A binder for this helical site on a DUF6884 domain-containing protein from Alphaproteobacteria faces a mixed chemical problem. It has to cover exposed hydrophobic side chains while accommodating nearby charged groups, which are costly to bury without a partner.

Target sequence: MDEAIYLVSCVATKAATRSAAADLYQSDWFRKARAYVESTGCRWFILSAEHGLLRPSRRVGPYDTTLAAMGARGRREWGVRVAAQLDRALGRGFRGELIFLAGRHYRTPLLDYAADRARVPMEGLGIGQQKAWLAAQIREAREKAMRAAQLDLFADCRRSDEGV

Starting minibinder, 66 residues: QTLEEVLAEVDALMAEAFRYLPERQRRQLERVKFLLNIGPPDEEMRRYNQARARFLRELIRAKRAQ

This is the structural model for those sequences.
């Protein structure tokens, strides 16, 4: 089955110099969102007001463009551009979930494109609740990975002790 | 023990553990390292890495006994 992918909106506060896109955005919310999506192992992209769909590793400089400042027509045109970028990145037959960690201005222009694939796990949450939700997901991922490693890495040792 | 000291201990223990592990299990430990170290370098990160150091010491001991 097709994997899920995450779409994470950019934030206004940015590093002063060119950086990998994942390192450019300087807010507690963005750092938590990045940490969460990286914990899933899924592909993820940044929704950039300036660049459209942005791979996290792409080096980019700071910019001042925001979707909030564009007006409705500008956001719609941005959405058409990003949808085309998504088709190129995922293929037009992609059927996996599109999981939005993005505010209304970044999410709304893409909802027709995403259709029934759209998921908005933090829908209805305020910013503080979103940070708490993200932190909880990261904690759960850590604990699951540690438990899985303990079970897997020690399994051969138990069998050795018992049988041979 | 400071976060810096714990991280250095974990790195040394991972290098030793890798001597006993196939590639799949080495990648599993690298994923755990990644997950424990994302986010701010705070007290929670230090505690997770301390637990990881204990885990790695037990693993090495068990592998040496085989």
């Amino acid at each position: 089955m097709d994997e899920a992918i995450y779409l994470v909106s950019c934030v206004a506060t940015k590093a002063a110099t060119r950086s990998a896109a994942a390192d450019l955005y300087q807010s507690d919310w963005f750092r938590k969102a990045r940490a969460y999506v990286e914990s899933t192992g899924c592909r993820w992209f940044i929704l950039s007001a300036e660049h459209g769909l942005l791979r996290p590793s792409r080096r980019v400089g700071p910019y001042d463009t925001t979707l909030a400042a564009m007006g409705a027509r500008g956001r719609r045109e941005w959405g058409v551009r990003v949808a085309a970028q998504l088709d190129r990145a995922l293929g037009r037959g992609f059927r996996g979930e599109l999981i939005f960690l993005a505010g209304r201005h970044y999410r709304t222009p893409l909802l027709d494109y995403a259709a029934d694939r759209a998921r908005v796990p933090m829908e209805g949450l305020g910013i503080g609740q979103q940070k708490a939700w993200l932190a909880a997901q990261i904690r759960e991922a850590r604990e699951k990975a540690m438990r899985a490693a303990q079970l897997d890495l020690f399994a051969d040792c138990r069998r050795s002790d018992e049988g041979v | 023990q400071t976060l810096e000291e714990v991280l250095a201990e974990v790195d040394a223990l991972m290098a030793e553990a890798f001597r006993y592990l196939p590639e799949r299990q080495r990648r599993q430990l690298e994923r755990v390292k990644f997950l424990l170290n994302i986010g701010p370098p705070d007290e929670e990160m230090r505690r997770y890495n301390q637990a990881r150091a204990r885990f790695l010491r037990e693993l090495i001991r068990a592998k040496r006994a085989q």

The binder meets the site with helices 2 and 3 and adjoining loops. All structures and binding changes here are computed, not measured. Each round mutates the parent, meaning the best design so far.

## Round 1

How does I38Y+F55M+K63R affect recognition of the target?

Result: Predicted recognition suffers. Loop residue 38 keeps its backbone hydrogen bond to target R142 but leaves target A35. In helix 3, methionine 55 loses target A149, while arginine 63 adds a hydrogen bond to the backbone of target L153. Lost packing may outweigh the new bond, but no single mutation can be blamed.

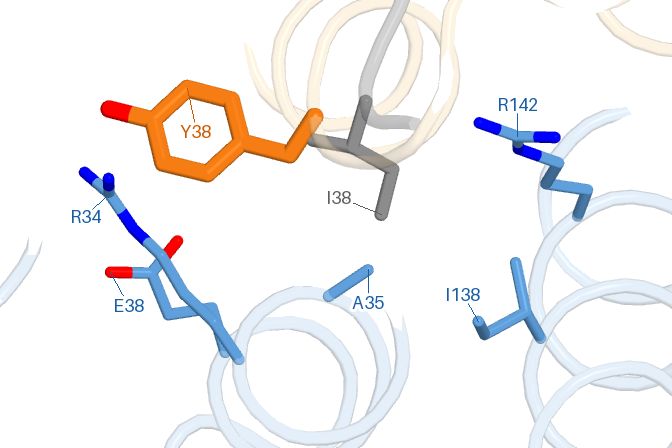
I38Y, with the old side chain gray, the new one orange, and target residues including A35, E38 and R142 blue. Each close-up shows one of several predicted models, with close polar atoms joined by dashes; the discussion ignores those that don't recur across predictions.

## Round 2

Would E58D make a stronger or weaker binder?

Result: Neither; predicted binding is comparable, and the parent stays. The shorter acid in helix 3 still rests against target F154. A salt bridge appears between binder E44 and target R139 without evident benefit.

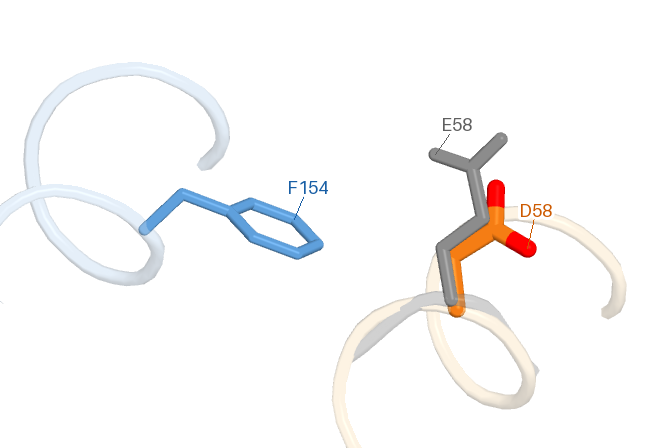
E58D beside target F154.

## Round 3

Is L36I a gain or a loss for binding?

Result: A predicted gain, and it is carried forward. This helix 2 residue still touches target R142 and M146, and its backbone now hydrogen-bonds to R142. Binder E44 also pairs with target R139, and binder Y48 reaches target E143. Isoleucine branches closer to the backbone, which may seat this region better.

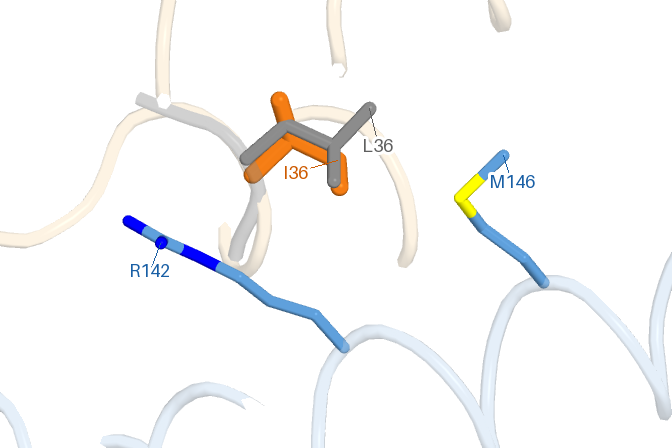
L36I with target R142 and M146.

## Round 4

What is the call on F34W: keep, cut or indifferent?

Result: Cut; modelled binding worsens. Either ring lies against target E38, so the larger one finds no new partner. Along helix 2, Q25 gains a hydrogen bond to target D152 as Q28 loses contact with it. These contacts do not clearly explain the loss.

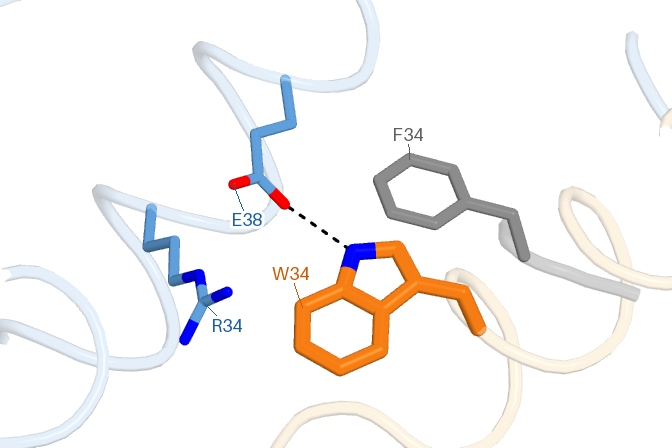
F34W near target R34 and E38.

## Round 5

What happens when the binder carries F55M?

Result: Binding is expected to improve, and this becomes the parent. Methionine retains the ring's contacts with target A149, Q150, L153 and F154. Binder Q25 gains a hydrogen bond to target D152, and binder E44 a salt bridge to target R142, while binder R52 replaces I36 and Y48 against target M146. A flexible hydrophobe may let the helices settle. The same mutation was part of the losing set in round 1, on a different parent.

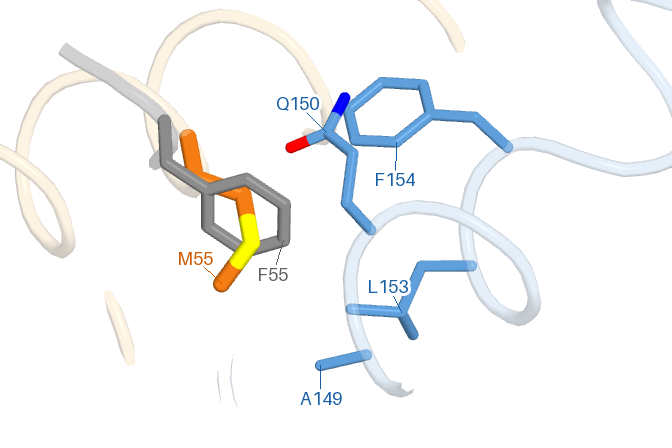
F55M among target A149, Q150, L153 and F154.

## Round 6

What does L29A do to recognition?

Result: Predicted recognition suffers badly. Alanine in helix 2 cannot reach target L153 as leucine does, and binder L21 and Q25 lose that residue too. The leucine seems to anchor a hydrophobic cluster, and new packing around target M146 does not compensate.

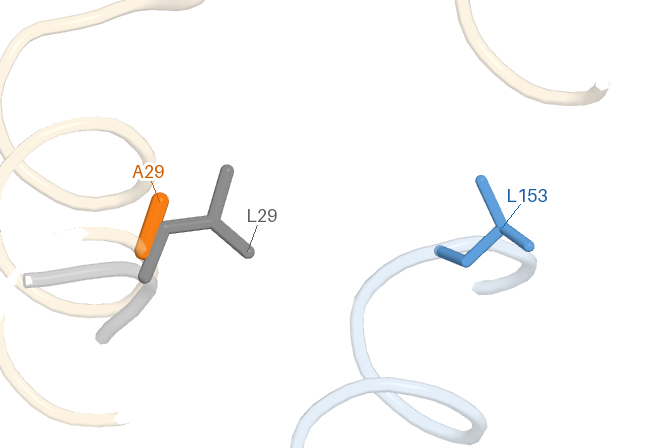
L29A opposite target L153.

## Round 7

With E58N, is the binder stronger or weaker?

Result: Neither, by prediction, so the parent stands. Asparagine touches target F154 just as glutamate and aspartate do, suggesting that this contact needs neither the charge nor the longer chain.

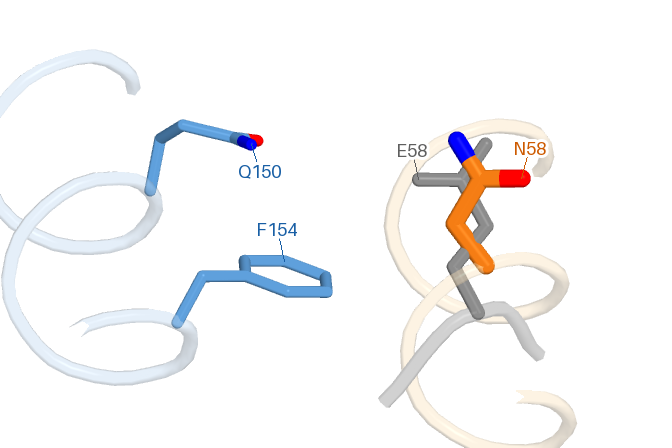
E58N with target Q150 and F154.

## Round 8

Does Y48D count as a gain or a loss?

Result: A computed loss. Tyrosine in helix 3 lies against target R142 and E143 and hydrogen-bonds to the latter. Aspartate trades this for a salt bridge to R142, and the backbones of binder I36 and I38 lose their bonds to that arginine. The new charge may draw it away from a better arrangement.

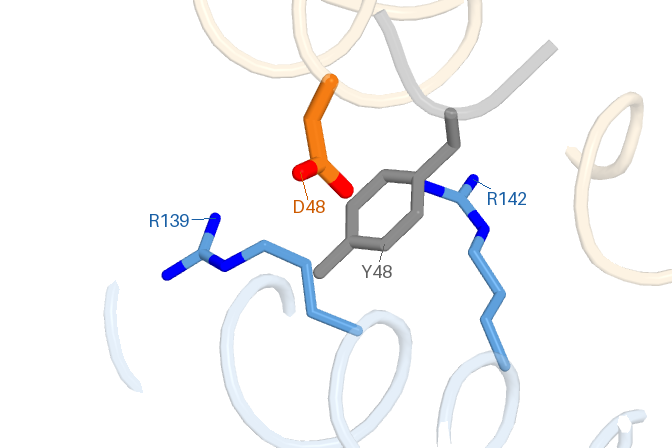
Y48D near target R139 and R142, with the old binder laid onto the new pose.

## Round 9

Keep, cut or indifferent: which fits I38N?

Result: Cut; predicted binding worsens sharply. The loop isoleucine covers target A35 and E38 while its backbone bonds to target R142. Asparagine only grazes target A35 and I138, and the backbone bonds from binder positions 36 and 38 both disappear. Nonpolar packing probably holds this loop in place.

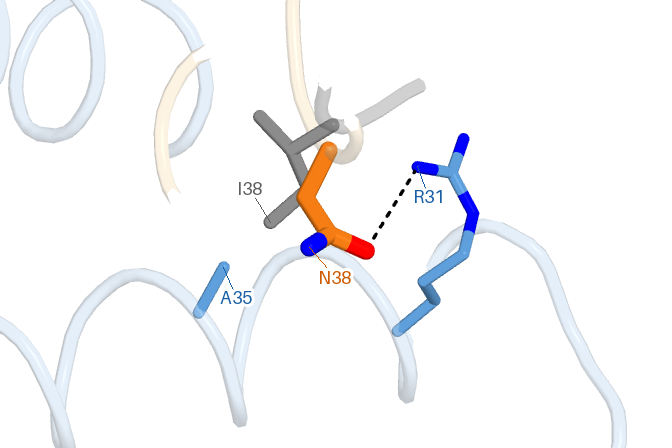
I38N near target R31 and A35, with the old binder overlaid on the new pose.

## Round 10

How does binding respond to Q28V+R31T+P40Q?

Result: It is predicted to deteriorate greatly. In helix 2, valine 28 and threonine 31 give up hydrogen bonds to the target backbone at A148 and S39, respectively. Loop residue 40 moves from target R31 to target R142, which loses its contacts with binder I36. Any of these changes could contribute.

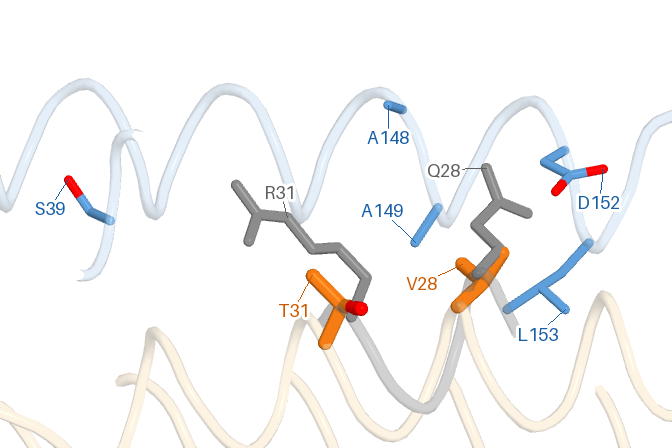
Q28V+R31T with target S39, A148, A149, D152 and L153.

## Round 11

What is the effect of M45K+R46L+R52L on recognition?

Result: Modelled recognition improves, and all three helix 3 mutations are carried forward. Their own contacts do not explain why: lysine 45 puts a like charge near target R142, position 46 still has no steady contact, and leucine 52 merely brushes target M146, where arginine made fuller contact. The benefit may be indirect, since binder D42 replaces E44 as the salt-bridge partner of R142 and binder P40 gains target K32.

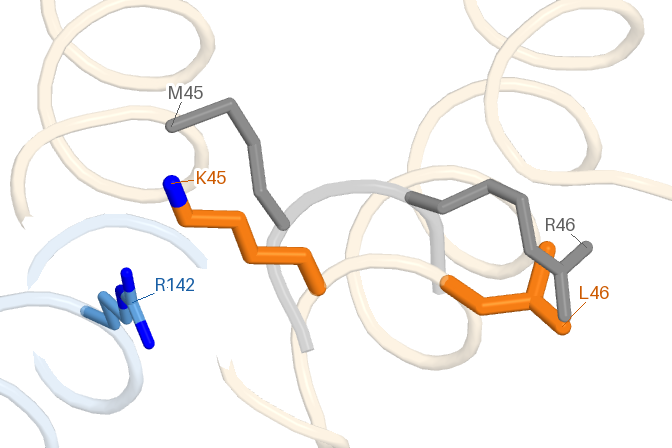
M45K+R46L shown with target R142.

## Round 12

Would Q28R+F34E+I36F strengthen or weaken binding?

Result: Predicted binding is much weaker. Arginine 28 gains a salt bridge to target D152 and phenylalanine 36 reaches target M146, but glutamate 34 loses the ring's contact with target E38, perhaps through repulsion. Binder R31 also loses its bond to target S39. The three effects cannot be separated.

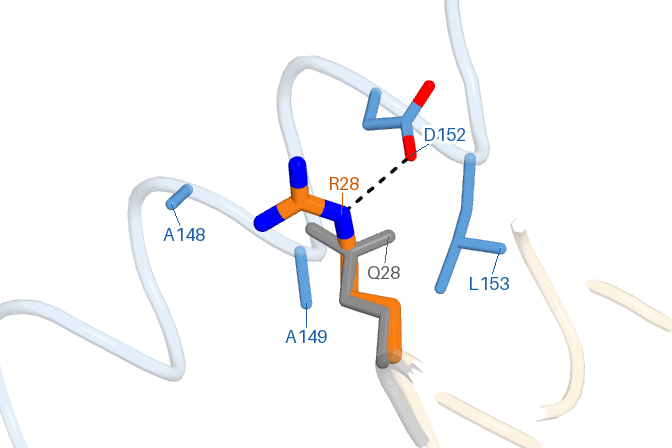
Q28R beside target A148, A149, D152 and L153.

## Round 13

Is the A51W variant a gain or a loss?

Result: Seemingly a wash in the prediction, so it is not adopted. Alanine in helix 3 scarcely reaches target M146, whereas tryptophan lies against both M146 and Q150. Binder M55 loses target A149, which may offset the added packing.

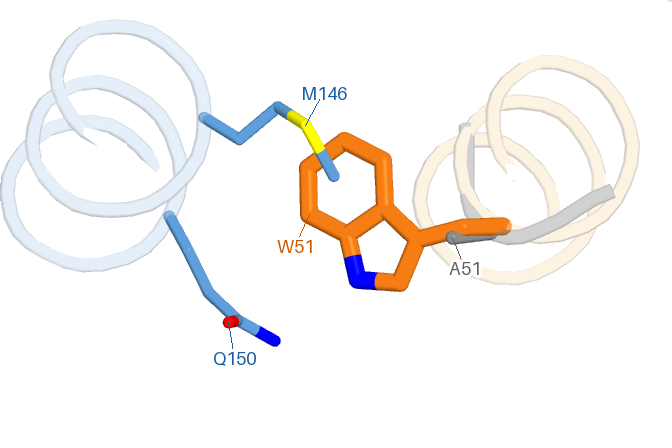
A51W with target M146 and Q150.

## Round 14

Should P40I be kept, cut or treated with indifference?

Result: Cut; computed binding is far worse. The loop proline sits against target R31 and K32, but isoleucine contacts target R142 instead. That arginine loses its bonds to binder I36 and D42, and binder E44 parts from target R139. Proline's rigid ring plausibly shapes the loop for this network, which also fits the shift seen with P40Q.

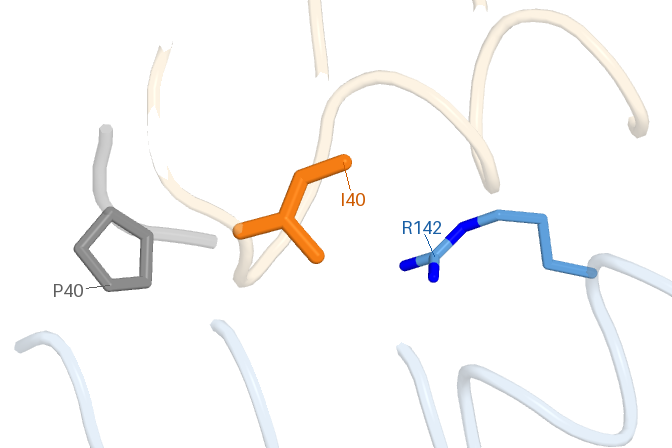
P40I beside target R142, with the old binder laid onto the new pose.

## Round 15

What becomes of binding with Q28E?

Result: It is expected to stay level, and the parent is unchanged. Glutamate keeps the contact with target A149 and also meets target D152, a like charge. Extra packing and repulsion may roughly cancel.

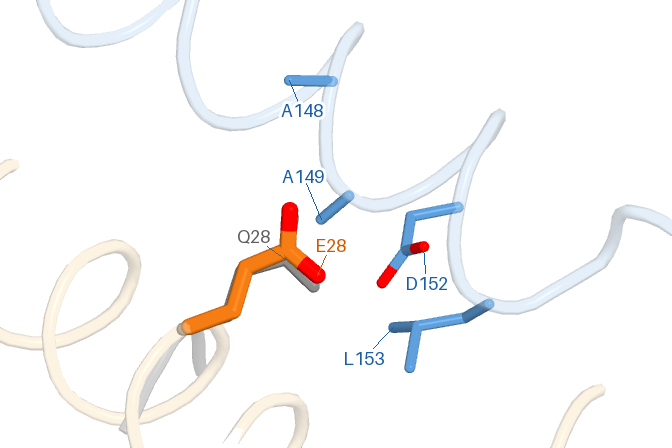
Q28E near target A148, A149, D152 and L153.

## Round 16

How does Q28E+P40I+Y48H change recognition?

Result: Predicted recognition suffers severely. Glutamate 28 again approaches target D152, isoleucine 40 leaves target R31 and K32, and histidine 48 loses tyrosine's hold on target E143. Target R142 loses its bonds to binder I36, I38 and D42. P40I is the likeliest cause given its effect alone, though Y48H may contribute.

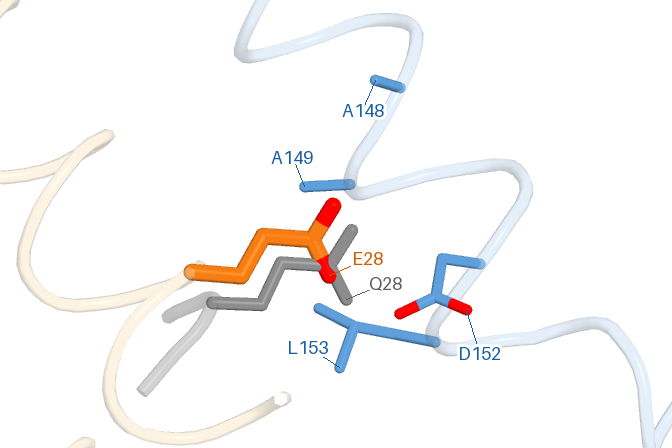
Q28E with target A148, A149, D152 and L153.

## Round 17

Does V32A give a stronger or weaker binder?

Result: Neither; modelled binding is comparable, and valine stays. Alanine in helix 2 retains target A145 but loses target M146. Binder I36 and L52 close onto that methionine, possibly making up the difference.

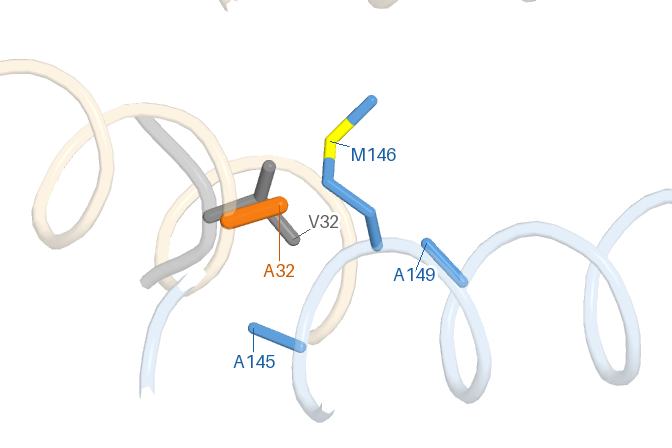
V32A facing target A145, M146 and A149.

## Round 18

Is E4A+E23P+P40I a gain or a loss?

Result: A large predicted loss. Positions 4 in helix 1 and 23 in helix 2 make no lasting target contact before or after. Isoleucine 40 again swaps target R31 and K32 for R142, and the same bonds break as in round 14, pointing to the loop mutation.

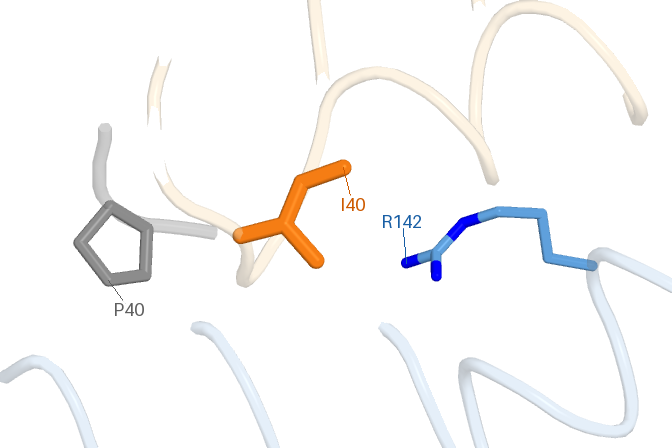
P40I near target R142, with the old binder overlaid on the new pose.

## What this target wants

The best design carries L36I+M45K+R46L+R52L+F55M. It is predicted to bind far better than the start, with a confidently modelled interface.

Final sequence: QTLEEVLAEVDALMAEAFRYLPERQRRQLERVKFLINIGPPDEEKLRYNQALARMLRELIRAKRAQ

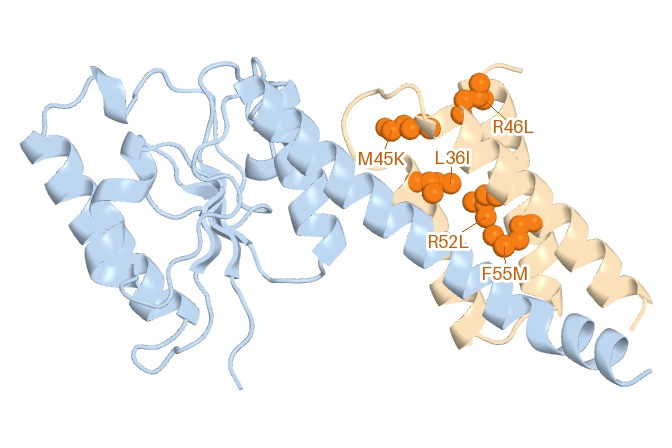
The final complex, with the target pale blue, the binder pale orange and side chains that differ from the start as orange spheres.

The predictions favor hydrophobic cover for the target patch around L153 and F154. Leucine at binder position 29, accompanied by L21 and L59, meets L153, and flexible methionine is preferred to phenylalanine at 55. Binder R24 and Q25 supply polar partners for neighboring target D152.

They also favor an intact network around target R142: backbone hydrogen bonds from binder L35, I36 and I38, a salt bridge from D42, and tyrosine at 48, with E44 pairing with target R139 nearby. Isoleucine at 38 and proline at 40 appear to position the loop. Binder R31 bonds to the backbone of target S39, and phenylalanine is the best residue tried at 34. Binder K45, L46 and L52 are supported only as a set.

Binder positions 28, 32, 51 and 58 tolerate the single mutations tried, without gain. The predictions argue against shrinking L29, making I38 polar, replacing P40, enlarging F34 or exchanging Y48 for aspartate, even when the change brings new contacts.